# Fitting a nanobody to a helical face of MED31

A surface that mixes greasy side chains with charged ones sets a binder two tasks: covering the nonpolar atoms snugly, and leaving each charge with either water or a suitable partner. This site on Mediator of RNA polymerase II transcription subunit 31 (MED31) posed that problem, with phenylalanines and tyrosines displayed on helices beside glutamate and arginine.

The target sequence: MDRKEKRSGFETEEQQRTRFQVELEFVQCLANPNYLNFLAQRGIFKDQNFVNYLKYLQYWKEAKYAKFLKYPQCLHMLELLQYEHFRKELVNSQCAKFIDDQQLLHWQHYQRKRSALLQEQAEKTQAAKDGRQQSSQPGT

The starting nanobody: QLQLVESGGGLVQAGGSMRLSCAASRNIDLSSMGWHRQAPGKQRELVAKILAILPTYADSVKGRFTISRDNTKNTVYLQMNSLKVEDTAVYYCAATPLFDFRTYWGQGTQVTVSS

The predicted pose of the binder on its target:
Amino acid sequence: MDRKEKRSGFETEEQQRTRFQVELEFVQCLANPNYLNFLAQRGIFKDQNFVNYLKYLQYWKEAKYAKFLKYPQCLHMLELLQYEHFRKELVNSQCAKFIDDQQLLHWQHYQRKRSALLQEQAEKTQAAKDGRQQSSQPGT
Amino acid sequence: QLQLVESGGGLVQAGGSMRLSCAASRNIDLSSMGWHRQAPGKQRELVAKILAILPTYADSVKGRFTISRDNTKNTVYLQMNSLKVEDTAVYYCAATPLFDFRTYWGQGTQVTVSS
């Protein structure tokens, strides 16, 4: 009788922690279009059990889980992966290159915005040092 | 069963470098791969792990060790630079496949750092 063993394994904190850690790693890897292309070319998305697993992984969209994500853009990719047409297109390496290029353009835009904010703060600091600037309130 | 075979260990002087390799017997496309180490009289500890592109390192090795993988060869690597005597340990390759969530271990390879 393995009922007692199954109940113990069902409630094991170590097994639950391992599942959480591995799923945290995997869901974030979905942000990488080259990894998605690799999985598509290996036929992984043709397995209905795997497609059902991608549906299960949508629990990472809940705030209590999403807060652990270093690459929250993975949730957008997870949403796209729910569509069969997207999964089929991922076999084409040009699709992966297109997604990768859009992510790079987004990153370059983000860097330009960050640089502008840092320059604005530097100008406010210099103005305050010169004694000419009235209050440069954070809302500027 | 997933089998893991480590290689690349040996003797090295402090400040030196060494590269460990771990070959897997099946594809590791959906597996979290890692390196653990156990020094004499100590508990086994995580050194580094990676699934695809997301490495995690123990604080004691950050900036000195780099984990990488080649899924086409079913192989994971640990590049160890700026080695210290306290890095002396048996290094174990570990794999945790998605869906299995069971950790498989290699036999280990000895790394000895002499002063």

All structures and outcomes here were computed rather than measured, so real binding may differ. Each candidate was made by mutating the template, meaning the best design up to that point. Mutations always belong to the nanobody, whose binding loops are CDR1, CDR2 and CDR3. Numbering runs sequentially along each chain and follows no antibody scheme.

## Glycine in place of Leu30

With glycine at this CDR1 position, computed binding went down sharply, and the template was kept. Leu30 had rested against the target's Phe26, Leu39 and Ile44, whereas the mutant could not be placed reliably. Glycine has no side chain to cover such a hydrophobic patch, and it may also have loosened the loop.

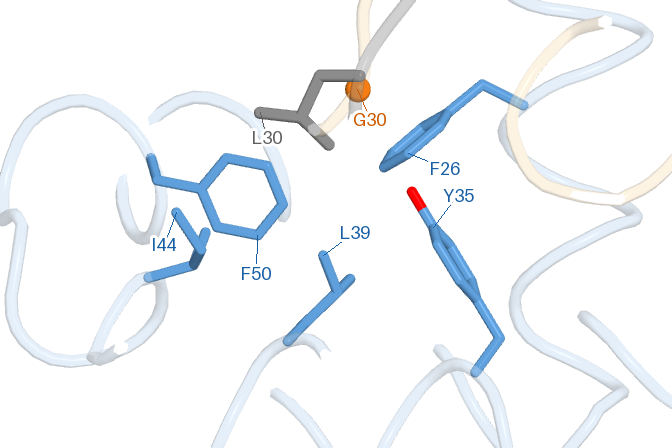
Glycine (new, orange) in place of Leu30 (old, gray), with target Phe26, Tyr35, Leu39, Ile44 and Phe50 in blue. Here and below, any dashes link polar atoms that lie close in one sampled model; the description keeps to bonds found in a majority of the models.

## Tyrosine in place of Ser32, phenylalanine in place of Leu54

These two aromatic mutations were expected to reduce affinity and were dropped. In CDR1, Tyr32 preserved serine's hydrogen bond to target Glu25 and reached target Val22. In CDR2, Phe54 held target Cys29 but lost Gln28 and Tyr71. The binder's Lys49 and Thr96 also lost packing, suggesting that the added bulk displaced neighbours.

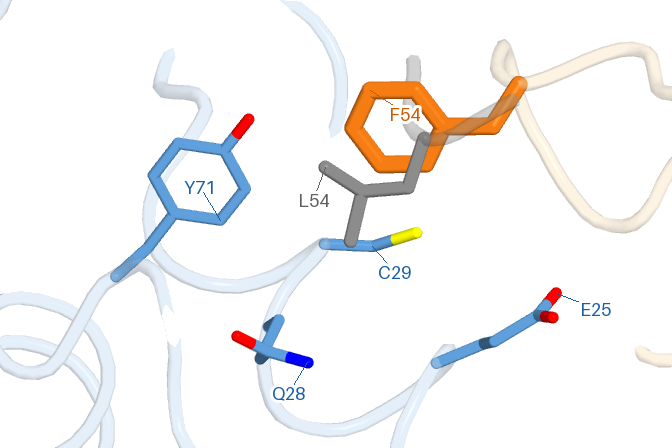
Phenylalanine in place of Leu54, with target Glu25, Gln28, Cys29 and Tyr71.

## Glycine in place of Ala52, leucine in place of Phe101

Computed binding went up with Gly52 and Leu101, and both entered the template. In CDR2, glycine only grazed target Cys29 and Tyr35, where alanine had packed. In CDR3, leucine retained target Arg19 but gave up Val22 and Glu23, while the binder's Leu51 left target Cys29. These losses did not explain the gain, although smaller residues may have eased the fit.

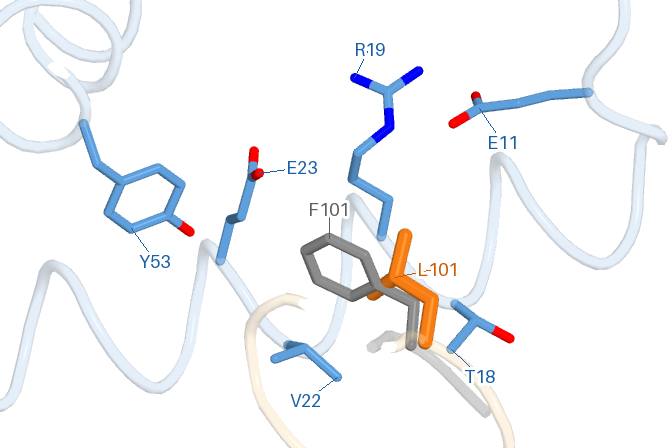
Leucine in place of Phe101, with target residues including Arg19, Val22 and Glu23.

## Serine in place of Leu98

Serine at this CDR3 position was expected to reduce affinity greatly and was discarded. Leucine had covered the target's Val22, Phe26 and Tyr53, and without it no dependable arrangement of the complex emerged. A short, polar side chain was probably a poor cover for those nonpolar surfaces.

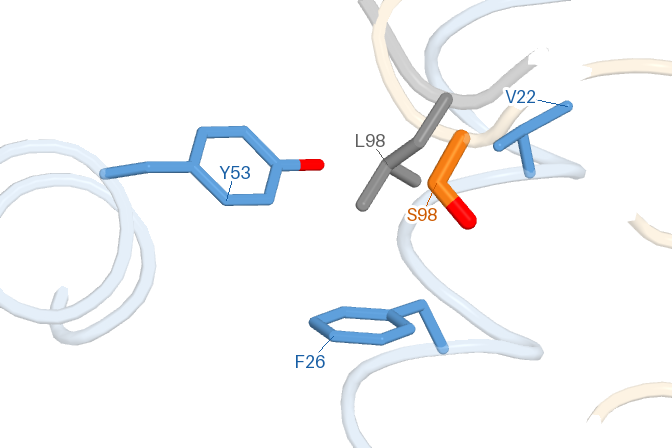
Serine in place of Leu98, with target Val22, Phe26 and Tyr53.

## Asparagine in place of Asp29, tyrosine in place of Leu51

Together, Asn29 and Tyr51 lowered computed binding, so the template stood. In CDR1, asparagine kept a backbone hydrogen bond to target Tyr35 and contact with target Phe38, but the neutral amide lost the salt bridge to target Arg42. In CDR2, tyrosine added target Cys29 to leucine's partners, Glu25 and Phe26. Either the missing charge or the larger ring could have been responsible.

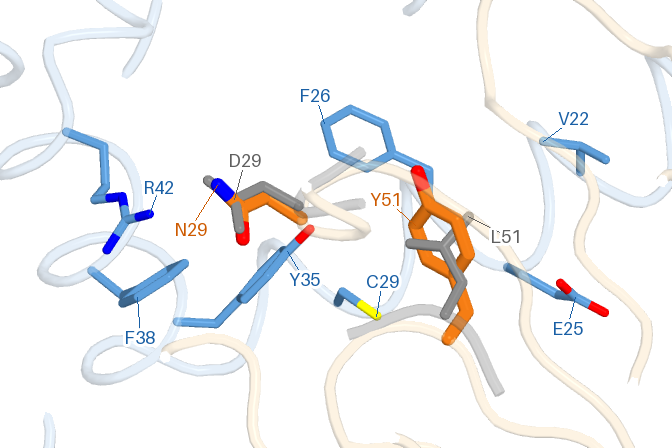
Tyrosine in place of Leu51 and asparagine in place of Asp29, with target residues including Glu25, Phe26, Phe38 and Arg42.

## Histidine in place of Gly52, asparagine in place of Phe99

The candidate carrying His52 and Asn99 was expected to bind less well and was set aside. Histidine settled against target Tyr35, which glycine had only brushed. In CDR3, however, asparagine found no lasting partner where phenylalanine had met target Phe50 and Tyr53. Lost hydrophobic cover was a plausible cause, as was crowding at position 52.

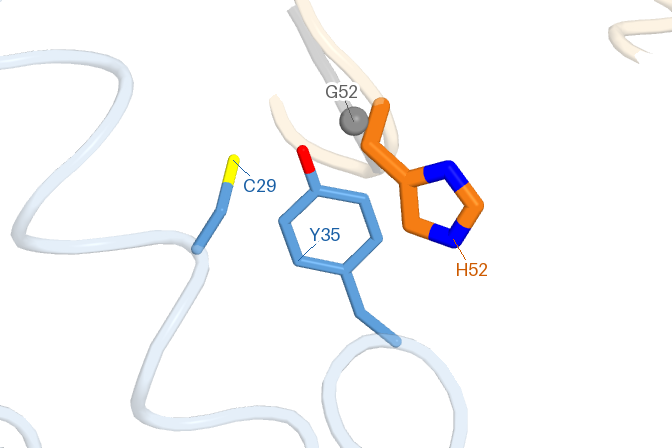
Histidine in place of Gly52, with target Cys29 and Tyr35.

## Isoleucine in place of Leu30

Isoleucine left computed binding about level, and the template retained leucine. Both isomers contacted target Phe26 and Phe50, though only leucine reached target Ile44. Set beside the glycine result, this suggested that the patch needed hydrocarbon bulk but tolerated different branching.

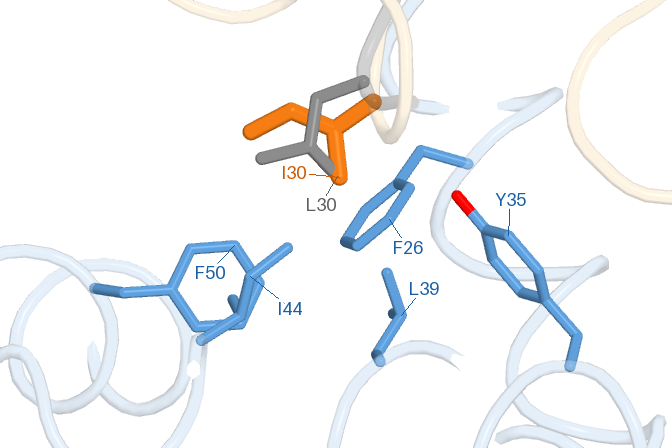
Isoleucine in place of Leu30, with target residues including Phe26, Ile44 and Phe50.

## Phenylalanine in place of Ser31, leucine in place of Phe99

The pairing of Phe31 and Leu99 was expected to enhance affinity, and both were carried forward. Position 31, in CDR1, had no persistent target contact before or after, and Leu99 kept target Tyr53 while releasing Phe50.

Elsewhere, the binder's Ile53 gained target Cys29 and Tyr35, its Leu54 exchanged target Tyr71 for Glu25, and its Asp29 lost the backbone hydrogen bond to target Tyr35. The benefit may have come from this resettling, but neither mutation could be credited alone.

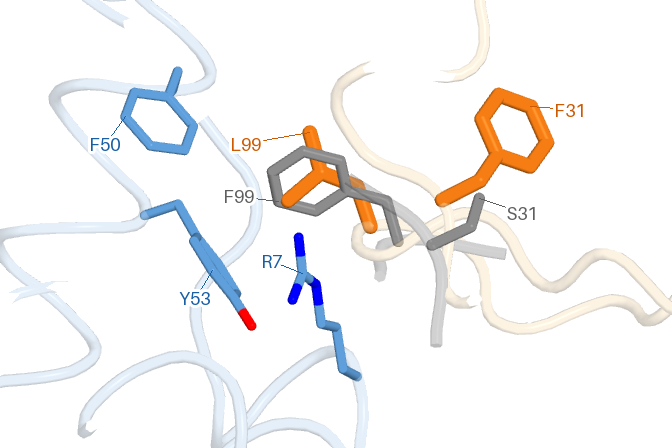
Leucine in place of Phe99 and phenylalanine in place of Ser31, with target Arg7, Phe50 and Tyr53.

## Methionine in place of Ile53

Predicted affinity was essentially unchanged by methionine in CDR2, so isoleucine stayed. Methionine kept target Tyr35 and traded Cys29 and Asn32 for Asn34. Other binder residues both gained and lost contacts, with Ser32, for example, recovering its hydrogen bond to target Glu25. The exchanges apparently balanced out.

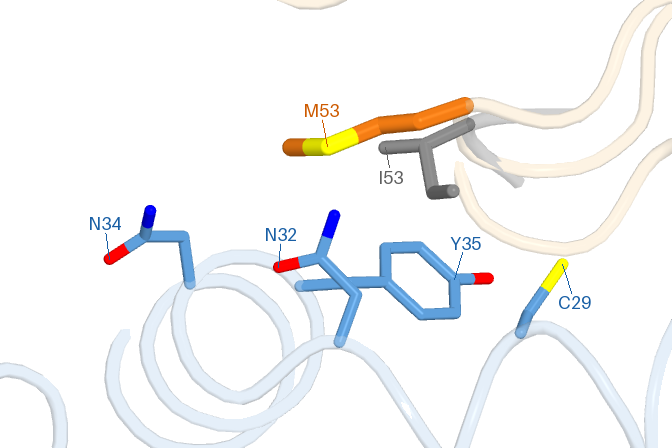
Methionine in place of Ile53, with target Cys29, Asn32, Asn34 and Tyr35.

## Asparagine in place of Asp29, phenylalanine in place of Leu101

Computed binding fell steeply with Asn29 and Phe101, and neither was kept. Asparagine lost the salt bridge and merely skimmed target Tyr35, Phe38 and Arg42. Phenylalanine added target Glu23 to Arg19 and Val22, while the binder's Ile53 left target Cys29. The lost charge pair was again a suspect, though the restored ring may have carried its own cost.

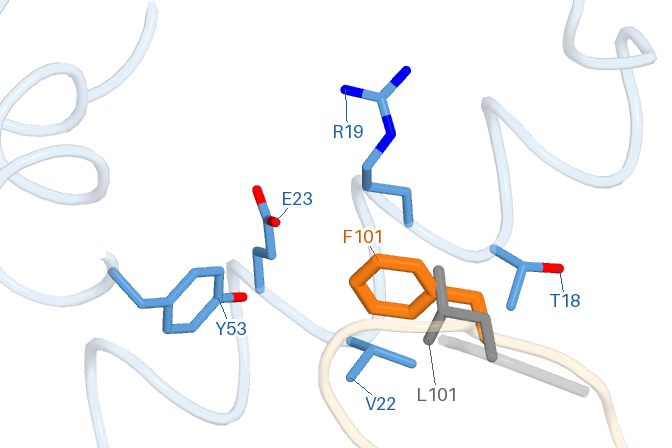
Phenylalanine in place of Leu101, with target residues including Arg19, Val22 and Glu23.

## Aspartate in place of Asn27, isoleucine in place of Lys49

Introducing Asp27 and Ile49 was expected to reduce affinity substantially, leaving the template as it was. Position 27, in CDR1, made only glancing contact with target Arg42 either way. In CDR2, Lys49 had formed a salt bridge with target Glu25, against which isoleucine simply packed. Covering a carboxylate with hydrocarbon while removing its countercharge is generally costly, making this the likelier cause.

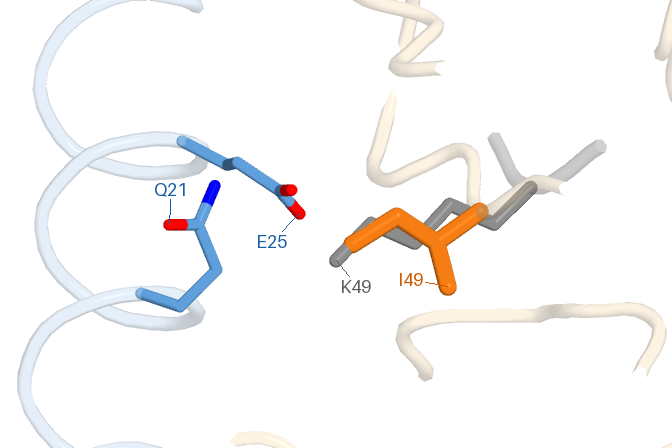
Isoleucine in place of Lys49, with target Gln21 and Glu25.

## Isoleucine in place of Leu98, phenylalanine in place of Leu101

With Ile98 and Phe101 together in CDR3, computed binding went down, and the pair was not adopted. Isoleucine kept target Phe26 and gained Val22 but lost Tyr53. Phenylalanine kept target Arg19 and shifted from Val22 to Thr18. Since both changed partners, the contacts could not assign the loss to either.

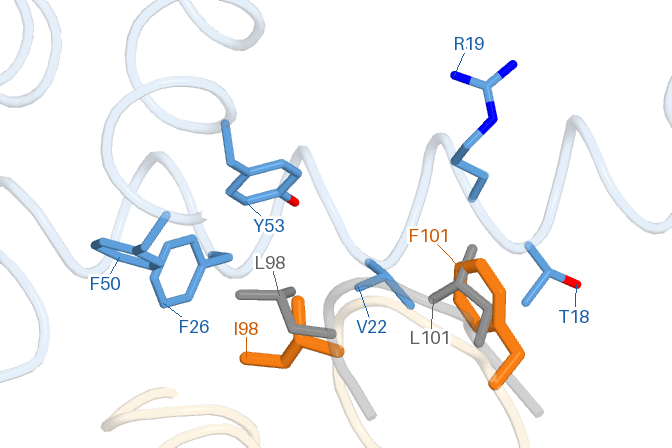
Isoleucine in place of Leu98 and phenylalanine in place of Leu101, with target residues including Thr18, Arg19, Val22 and Phe26.

## Phenylalanine in place of Leu30

Phenylalanine here brought a large drop in computed binding, so leucine remained. The ring retained target Ile44 and Phe50 and added Leu39. In CDR2, however, Leu51 lost target Val22, and Ile53 lost target Cys29 and Tyr35. The ring may have been too bulky, gaining local contact while disturbing the neighbouring loop.

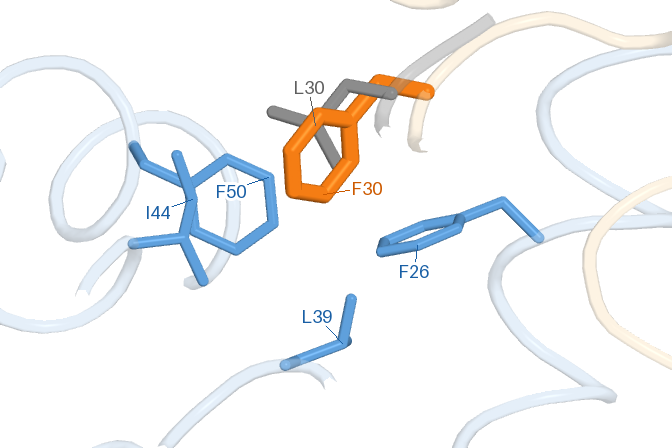
Phenylalanine in place of Leu30, with target Phe26, Leu39, Ile44 and Phe50.

## Isoleucine in place of Leu98

On its own, Ile98 was expected to enhance affinity, and it joined the template. It preserved leucine's contacts with target Phe26 and Tyr53 and added Val22, perhaps because branching nearer the backbone filled this patch better. The same mutation had lowered computed binding when accompanied by Phe101, which pointed to that ring as the liability in the earlier pair.

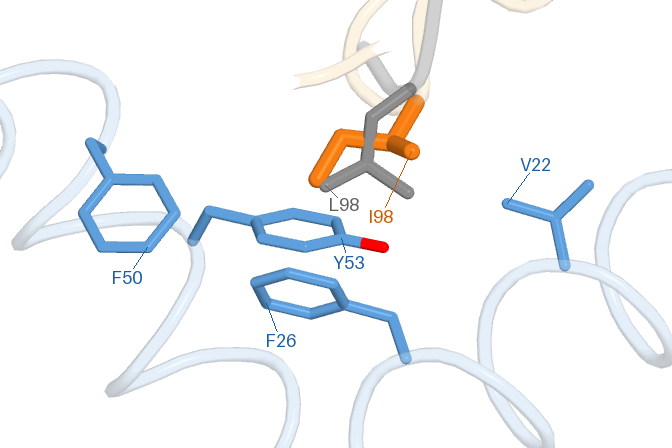
Isoleucine in place of Leu98, with target Val22, Phe26, Phe50 and Tyr53.

## Tryptophan in place of Asp29, histidine in place of Lys49

Computed binding went far down with Trp29 and His49, and both were discarded. Tryptophan lay against target Phe38 and Arg42 and made a backbone hydrogen bond to Tyr35. Histidine touched target Gln21 and hydrogen-bonded to Glu25. Both salt bridges disappeared, however, and the binder's Ile53 lost packing. The new contacts apparently could not compensate.

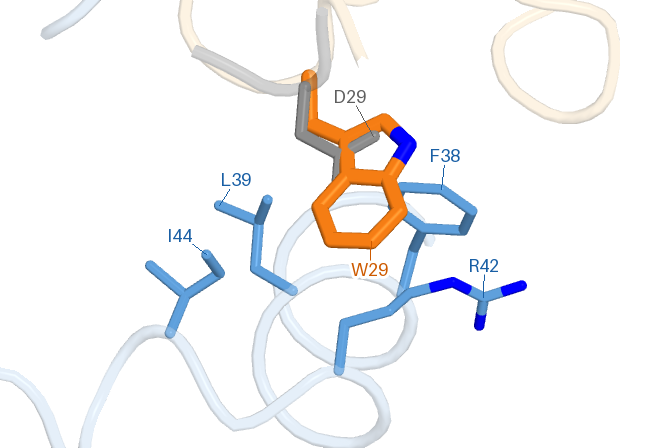
Tryptophan in place of Asp29, with target Phe38, Leu39, Arg42 and Ile44.

## Proline in place of Gly52, leucine in place of Ile98

Combining Pro52 with a return to Leu98 was expected to reduce affinity severely, so the template held. Proline pressed against target Phe26, Cys29 and Tyr35, where glycine had made little contact, while the binder's Leu30 and Leu51 both lost Phe26. Leu98 kept only target Phe26. Reversing a favourable mutation probably contributed, and rigid proline may have pushed other residues off that ring.

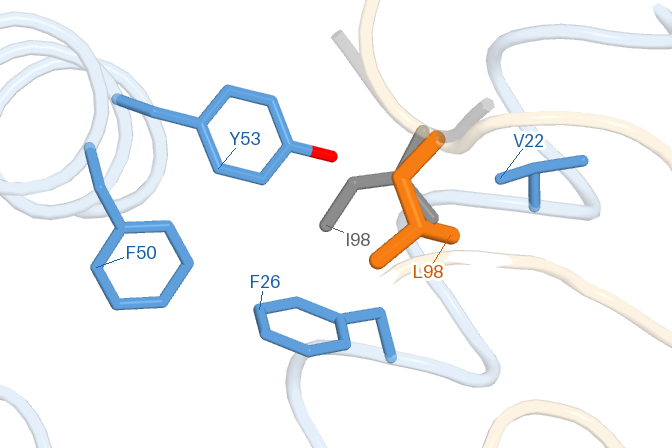
Leucine in place of Ile98, with target Val22, Phe26, Phe50 and Tyr53.

## Valine in place of Asp29, methionine in place of Gly52

Val29 and Met52 sent computed binding sharply down and were not retained. No trustworthy bound structure emerged, so the explanation rested on the old contacts. Valine could not reproduce aspartate's salt bridge to target Arg42, and methionine may have crowded the space beside target Cys29 and Tyr35.

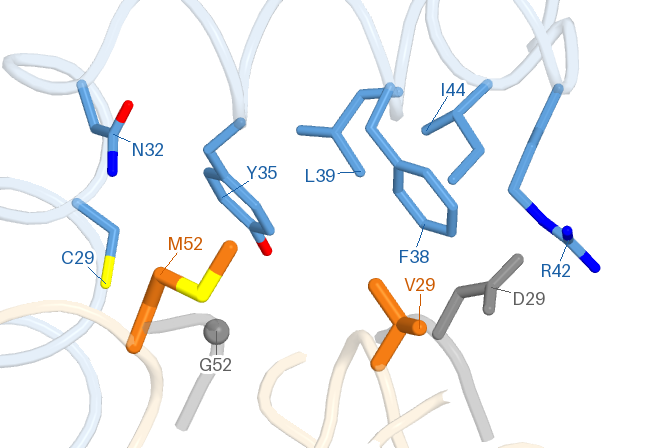
Valine in place of Asp29 and methionine in place of Gly52, with target residues including Cys29, Tyr35, Phe38 and Arg42.

## The resulting design and what the target favored

The best design carried Phe31, Gly52, Ile98, Leu99 and Leu101. Its computed binding was far above that of the starting nanobody, and its interface was predicted with confidence.

Its sequence: QLQLVESGGGLVQAGGSMRLSCAASRNIDLFSMGWHRQAPGKQRELVAKILGILPTYADSVKGRFTISRDNTKNTVYLQMNSLKVEDTAVYYCAATPILDLRTYWGQGTQVTVSS

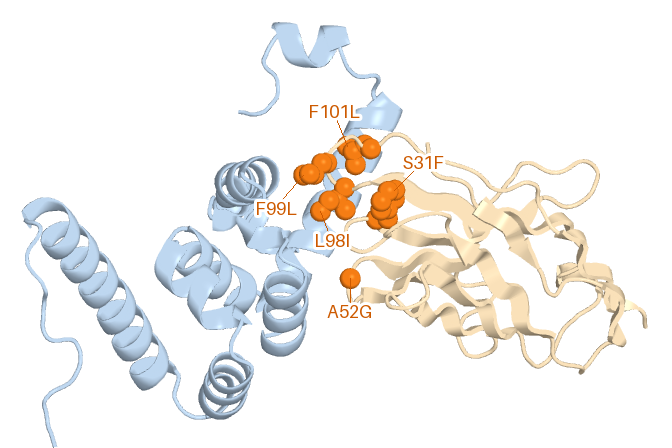
The final complex, with the target pale blue, the binder pale orange and the side chains that differ from the start as orange spheres.

The predictions favored medium-sized aliphatic side chains around target Phe26, supplied by the binder's Leu30, Leu51 and Ile98. Position 30 accepted leucine or isoleucine, while position 98 preferred isoleucine. The binder's Ile53 and Leu54 extended this cover over target Cys29, with methionine tolerated at 53. Leu99 met target Tyr53, Leu101 met target Arg19 and Val22, and the nanobody's framework residue Asn71 rested on target Phe38.

They also favored two charge pairs, binder Asp29 with target Arg42 and binder Lys49 with target Glu25, along with glycine at binder position 52. Every candidate that replaced one of these lost computed binding, although each carried a second mutation, so their individual importance remained an inference.

The choices to avoid, as modelled, were glycine at binder position 30, serine at 98, phenylalanine at 30 or 101, and removal of either charge. Larger side chains often gained contacts while predicted affinity fell, and this surface appeared best served by compact hydrocarbon packing with its two charges paired.